Interviewer: The target is the molybdopterin synthase sulfur carrier subunit from Nesterenkonia: MSEHETRAVTVRLYAAAAEAAGTHELTVAVDQHPLPLTQLLEELSGRSRELARVCGQSSCLVNGTRTRAEAGTVRPGDIVDVLPPFAGG

The starting design is a 68-residue minibinder: MSKSKEAEELAKKGKKEFKEIVEENGPNRELVEVAAEEFEEALKKNPKDFERAASQFEKTLREILKSQ

Predicted starting complex, target first:
Amino acid sequence: MSEHETRAVTVRLYAAAAEAAGTHELTVAVDQHPLPLTQLLEELSGRSRELARVCGQSSCLVNGTRTRAEAGTVRPGDIVDVLPPFAGG
Amino acid sequence: MSKSKEAEELAKKGKKEFKEIVEENGPNRELVEVAAEEFEEALKKNPKDFERAASQFEKTLREILKSQ
Repeated sequence: MSEHETRAVTVRLYAAAAEAAGTHELTVAVDQHPLPLTQLLEELSGRSRELARVCGQSSCLVNGTRTRAEAGTVRPGDIVDVLPPFAGG
Repeated sequence: MSKSKEAEELAKKGKKEFKEIVEENGPNRELVEVAAEEFEEALKKNPKDFERAASQFEKTLREILKSQ
């Protein structure tokens, strides 16, 4: 395993977030830690326009605890759940 | 009671039933509550969308349980 893989956050994606990402789970390398949750979300948003839209509306949990993006940080080994709103068309 | 209030009450009942089930499966309790809140919000915005929102809620709960 490379050092980058051992220094990563697991992101679990549900509903529209999973559809936008094409997967229910992905990993994000964390070169700098603790990493602000906003920066993790920016990394996800950079992967596609649709994922950016969904992440901007989504709730986040860090290790099972509801966490506001502006208040949260993540570290290698953390698990982040991204759950979008169900409202919509 | 308005249709928005009726939808809100249905969402709370469903959340309670699923929370009890998920509690046996560990620490997903808060994630389930967030999903239920999203269901409630969807019904408040468009009560006529109840069947679609409920299907999405059930699907999301199953995804949460599978991710364990």

Where do they meet?

Designer: The binder's second and third helices lie against target strands carrying Y14, L61 and L83, a loop carrying R66, and the tail around F86. These structures, like every shift in binding, come from computation and not from measurement.

Interviewer: Round one makes K45Y in helix 2, and Q56L and S67A in helix 3. K45 grazes target A87, Q56 rests against F86, and S67 hydrogen-bonds to R12 and Y14. Is this an upgrade?

Designer: Yes, a predicted upgrade, and it becomes the baseline. Y45 has no lasting contact, L56 stays against F86, and A67 keeps the backbone bond to R12 but loses Y14. Binder E38 gains a hydrogen bond to F86's backbone. Leucine may suit the aromatic ring better than glutamine, though no replacement is tested separately.

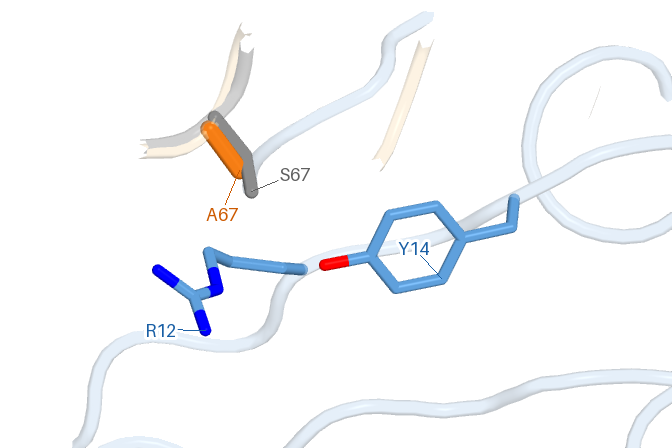
S67A beside target R12 and Y14, with the old side chain gray, the new one orange and target residues blue. Only one of the repeated predictions is pictured each time, with dashes for its possible hydrogen bonds; the text goes by what most predictions agree on, which may be fewer bonds.

Interviewer: Loop residue P27 brushes target G64, and R52 in helix 3 hydrogen-bonds to F86's backbone. What do P27I and R52M do to binding?

Designer: They are predicted to weaken it. Neither new residue keeps a stable contact, and binder L31 loses target L83. Methionine cannot supply arginine's hydrogen bond, which may contribute.

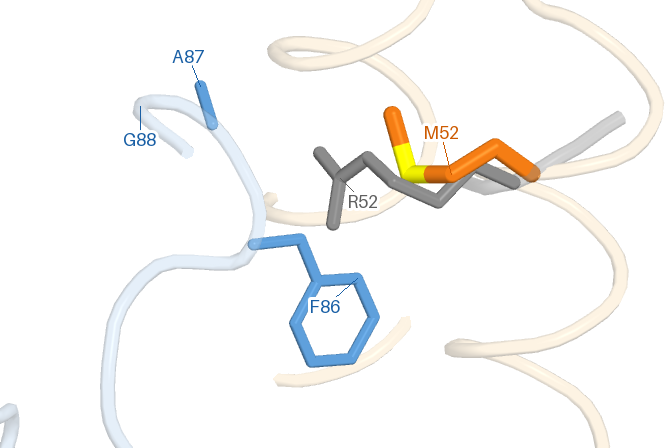
R52M with target F86, A87 and G88.

Interviewer: P27R replaces that proline near G64, while E37R replaces a helix 2 glutamate salt-bridged to target R66. Is this variant stronger or weaker than the baseline?

Designer: Much weaker in the prediction, with no reliable bound arrangement. Arginine at 37 could repel R66, though losing the proline may also matter.

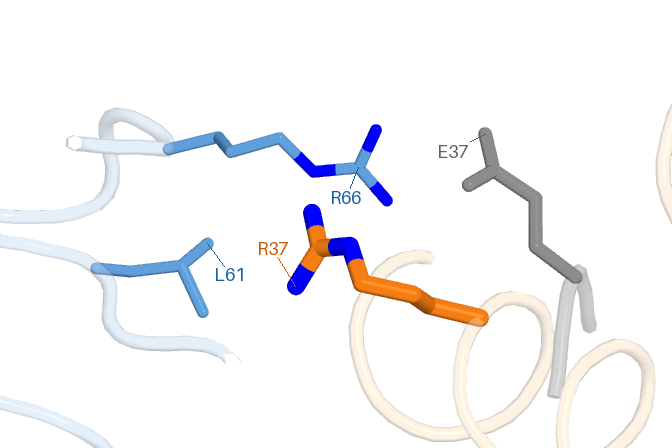
E37R laid onto the earlier pose, with target L61 and R66.

Interviewer: V34 in helix 2 leans on target R66, E37 pairs with it, and R52 bonds to F86's backbone. With V34Q, E37A and R52M, does the binder hold on any differently?

Designer: Yes, it is expected to lose much of its hold, and its placement becomes uncertain. Giving up a nonpolar contact, a salt bridge and a hydrogen bond together is probably too costly.

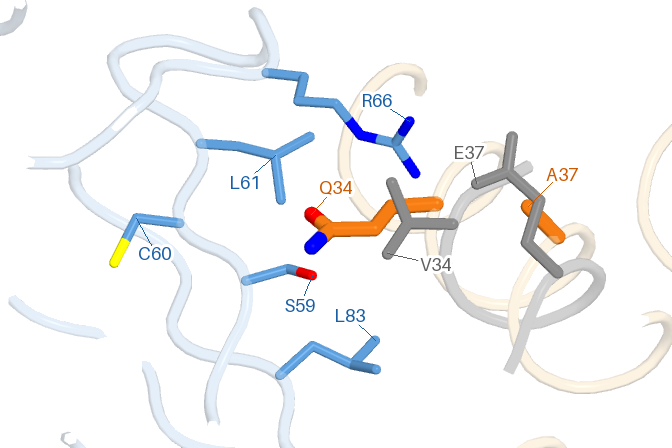
V34Q and E37A overlaid on the earlier pose, near target L61, R66 and L83.

Interviewer: R29, early in helix 2, has no regular target partner. Which word fits R29E, stronger or weaker?

Designer: Neither; computed binding is about equal, so the baseline keeps R29. Glutamate finds no partner either, which probably explains why reversing the charge matters little.

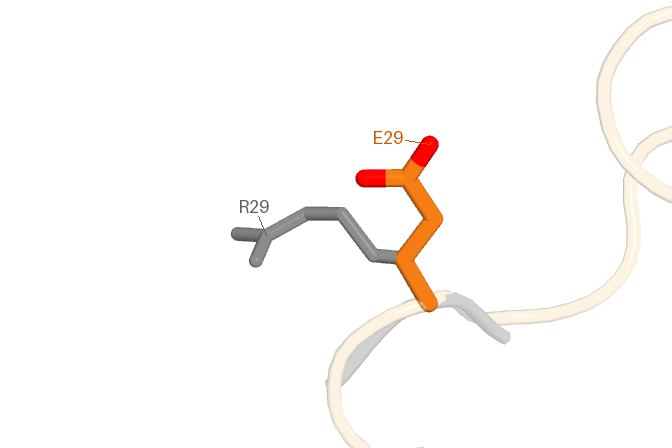
R29E, with no target residue close enough to draw.

Interviewer: In helix 2, L31 nestles among target Y14, L61, D81 and L83, and A35 skims L83 and F86. T60 in helix 3 touches F86. Are L31A, A35L and T60E an upgrade?

Designer: No, a large predicted downgrade, without a trustworthy pose. Alanine may leave a hollow at 31, leucine may crowd 35, and glutamate brings charge toward a nonpolar ring.

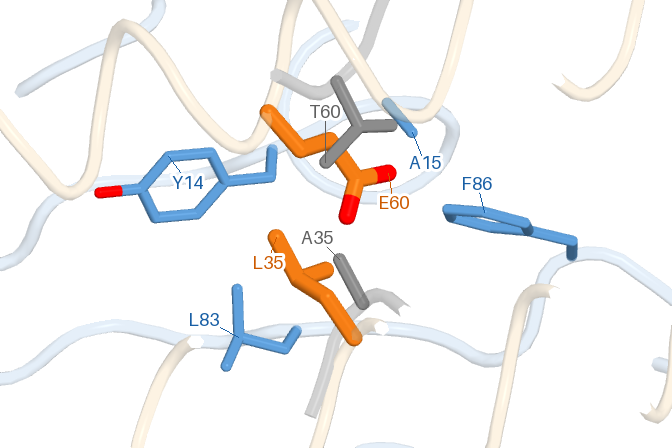
T60E and A35L with target Y14, A15, L83 and F86.

Interviewer: L31 fills that same strand patch, while E38 in helix 2 lies against target P85 and F86 and bonds to the latter's backbone. What do L31H and E38H do?

Designer: They sharply weaken modelled binding, leaving the contacts unresolved. Histidine's polar ring is plausibly a poor substitute for both greasy leucine and flexible, negative glutamate.

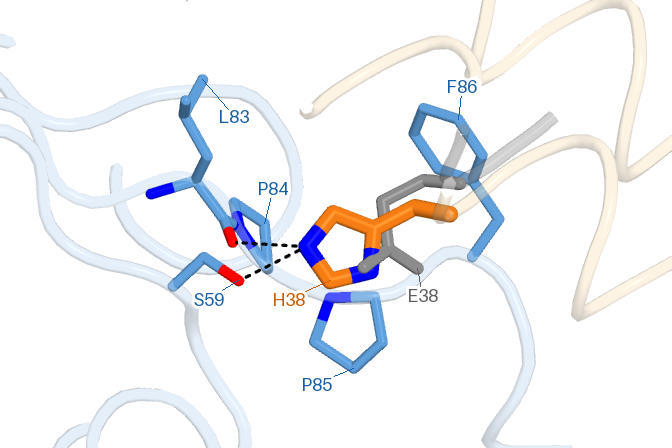
E38H with target S59 and L83 through F86.

Interviewer: E38L changes that contact with the target's tail. It comes with E63D in helix 3, where E63 touches target Y14 and hydrogen-bonds to H24 and A15's backbone. Stronger or weaker than the baseline?

Designer: Far weaker, as computed, and no dependable complex emerges. Leucine's side chain cannot hydrogen-bond, and the shorter aspartate may not reach E63's partners.

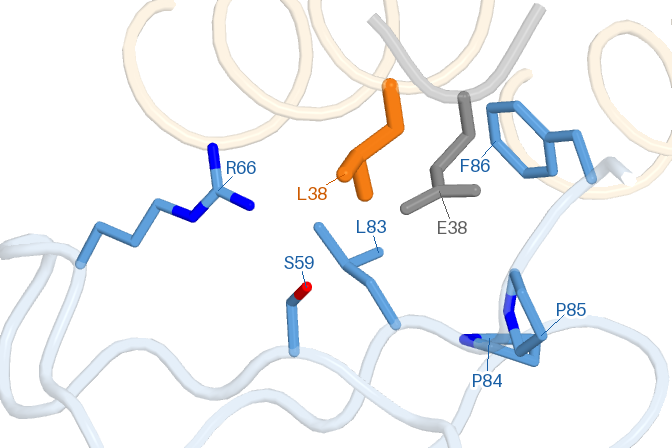
E38L near target R66, P85 and F86.

Interviewer: L31 sits on the target's strands, E37 pairs with R66, and T60 meets F86. If we swap in L31G, E37W and T60Y, does the hold change?

Designer: Yes, the predicted hold drops steeply, with no settled pose. Glycine removes the packing side chain and may loosen the helix, tryptophan forfeits the salt bridge, and tyrosine adds bulk. Their shares cannot be separated.

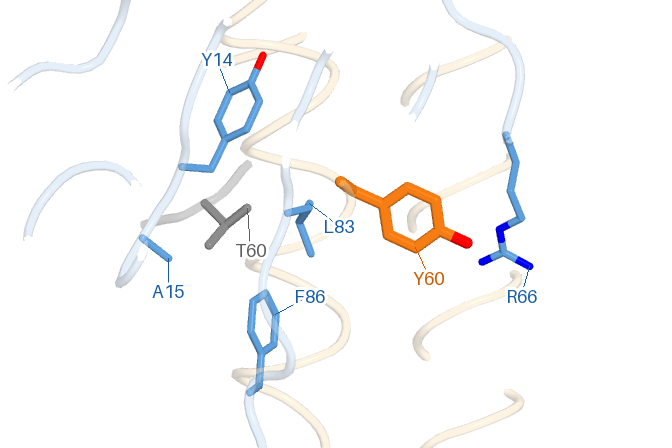
T60Y laid onto the earlier pose, near target Y14, A15 and F86.

Interviewer: V32 in helix 2 makes no consistent target contact. Is V32A an upgrade?

Designer: Yes, a computed upgrade, and the new baseline. A32 also stays off the target. Elsewhere, binder N28 gains a hydrogen bond to R12 and T60 reaches Y14, while binder K59 loses a salt bridge to E19 and E63 loses its bonds to A15 and H24. Alanine favors helices more than valine does, which might help, but the contacts give no clear explanation.

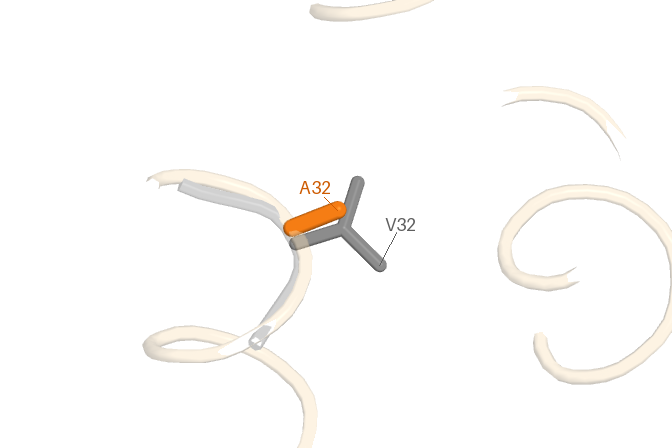
V32A, with no target residue near enough to show.

Interviewer: L31 still contacts target Y14, L61, D81 and L83. What does L31M alone do to binding?

Designer: It weakens predicted binding. M31 keeps the other partners but loses Y14. The new N28 and T60 contacts vanish too, although binder E63 and A67 regain bonds to A15 and R12. Leucine's branched shape seems to fit here better than an unbranched nonpolar chain.

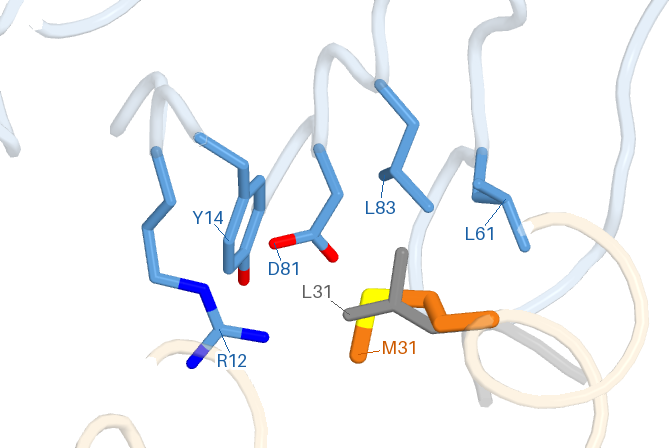
L31M with target R12, Y14, L61, D81 and L83.

Interviewer: E38 rests against target P85 and F86, bonding to F86's backbone. Is the E38I variant stronger or weaker than the baseline?

Designer: Much weaker by prediction, with no credible placement. This isolates position 38. Isoleucine is nonpolar and branches close to the backbone, so it probably lacks both the polar tip and the shape that suit the tail.

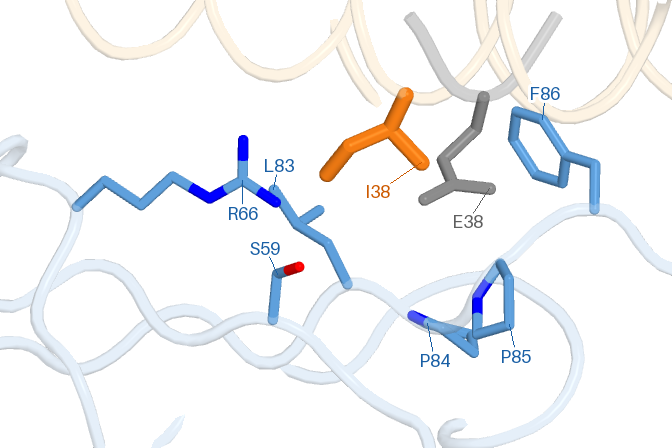
E38I with target S59, R66 and L83 through F86.

Interviewer: Late in helix 2, A42 touches target F86 and A87, while L43 has no stable target contact. Pick the word for A42V with L43V: stronger or weaker?

Designer: Stronger in the model, so both join the baseline. V42 keeps the same partners and V43 has none. Binder N46 gains A87, V34 regains L83, and E63 bonds to H24 again. However, E38 loses its backbone bond, T60 leaves F86, and E63 leaves Y14. Valine may fill the space by the tail better than alanine, but either replacement could be responsible.

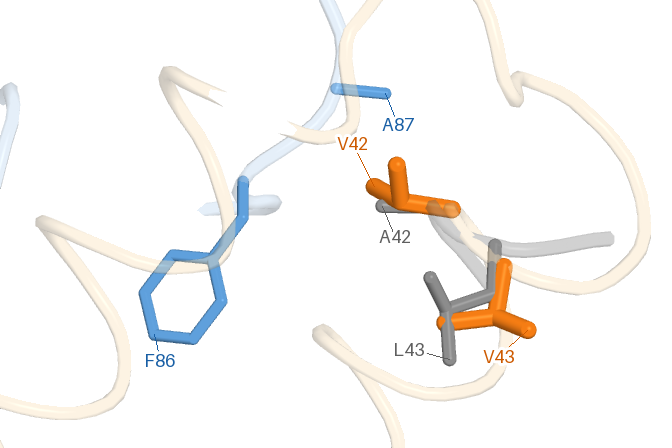
A42V and L43V with target F86 and A87.

Interviewer: E38 now simply lies against target P85 and F86, and E58 in helix 3 has no lasting target contact. Is E38I with E58A an upgrade?

Designer: No, a steep predicted downgrade, with the pose in doubt. Since this baseline already lacks E38's hydrogen bond, glutamate's shape or charge may matter beyond that bond.

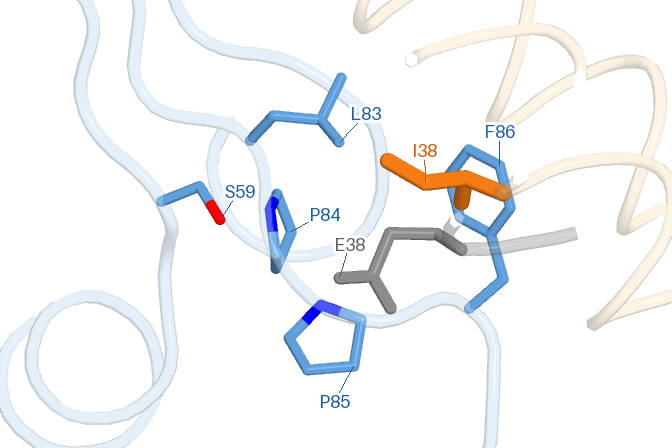
E38I overlaid on the earlier pose, with target S59 and L83 through F86.

Interviewer: L31 touches target Y14, L61 and D81, E38 meets P85 and F86, and A53 in helix 3 just reaches F86. What do L31M, E38I and A53Y do?

Designer: They greatly weaken computed binding, and no contacts can be trusted. The first two were each unfavorable alone, so any crowding from the tyrosine is impossible to judge.

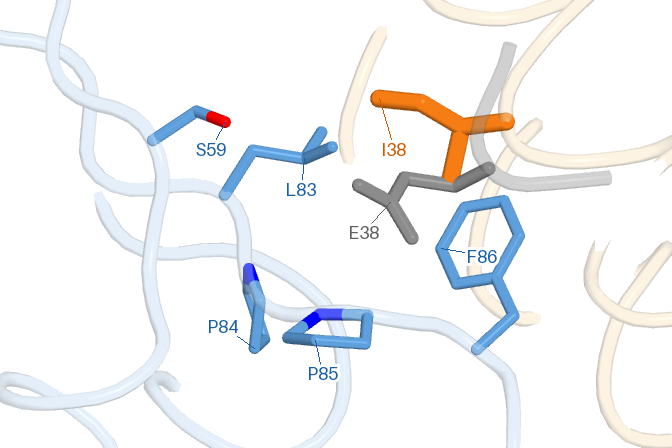
E38I placed on the earlier pose, near target L83, P85 and F86.

Interviewer: E37 pairs with target R66, E38 lies along the tail, and T60 now touches Y14. With E37W, E38K and T60L, is the binder stronger or weaker than the baseline?

Designer: Far weaker in the prediction, without a convincing pose. Removing two negative charges and adding a positive one near R66 is a plausible cause, though T60L may contribute.

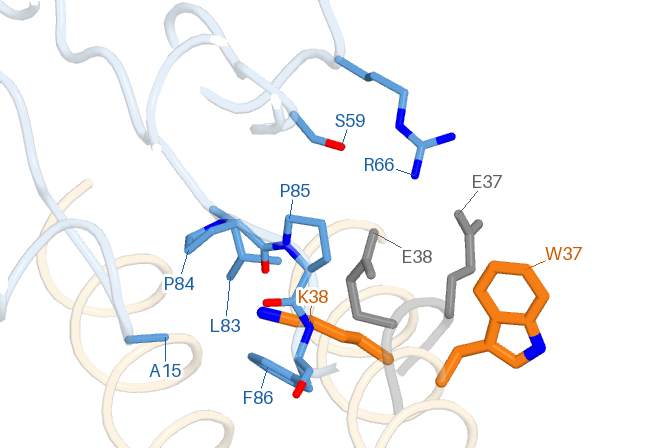
E38K and E37W laid onto the earlier pose, near target R66, P85 and F86.

Interviewer: P27 grazes target G64, E38 meets P85 and F86, and loop residue D49 hydrogen-bonds to G88's backbone. Do P27V, E38I and D49N alter the hold?

Designer: Yes, the binder is expected to lose much of it, and has no clear placement. E38I could account for that by itself, so this says little about the loops.

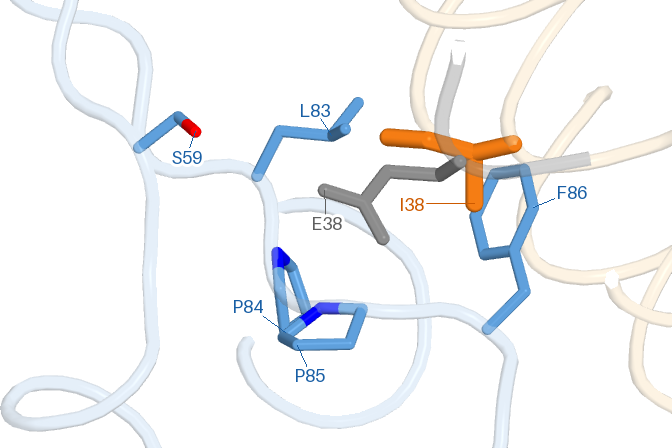
E38I superimposed on the earlier pose, near target P84, P85 and F86.

Interviewer: Take E38I alone on this baseline, replacing the glutamate against target P85 and F86. Stronger or weaker?

Designer: Much weaker, as modelled, again without a reliable complex. This supports the inference that glutamate offers more than one hydrogen bond.

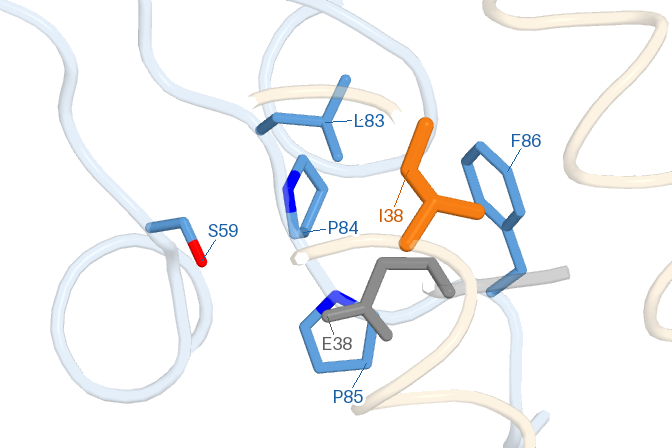
E38I set on the earlier pose, beside target S59, P85 and F86.

Interviewer: Which design comes out best overall?

Designer: The one carrying V32A, A42V, L43V, K45Y, Q56L and S67A. It has a confidently modelled interface and is predicted to bind far better than the start: MSKSKEAEELAKKGKKEFKEIVEENGPNRELAEVAAEEFEEVVKYNPKDFERAASLFEKTLREILKAQ

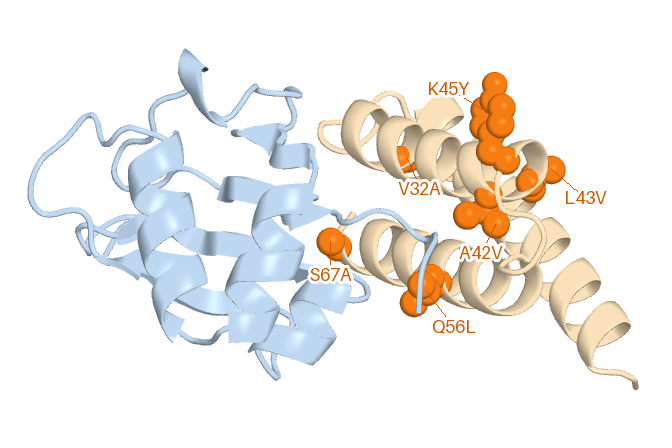
The whole final complex, with the target pale blue, the binder pale orange and side chains that differ from the start as orange spheres.

Interviewer: What does this target want from a binder?

Designer: The predictions favor leucine at binder position 31, against target Y14 and L61, and glutamate at 38, against P85 and F86. Single replacements support both, as they do alanine over valine at 32, outside the contact surface.

The best model also surrounds target F86 with nonpolar binder residues A35, F39, V42, L56 and F57, while V34 and T60 cover the strands. Around them, binder E30 and E37 engage target R66, D49 and R52 bond to the tail's backbone, and N28 and E63 bond to R12 and H24. These preferences are less certain, resting on contacts or grouped replacements.

The predictions argue against methionine at 31 and especially isoleucine at 38. Every combination that gives up L31, E37, E38 or R52 also fares worse, so they favor keeping those four and making modest changes around them.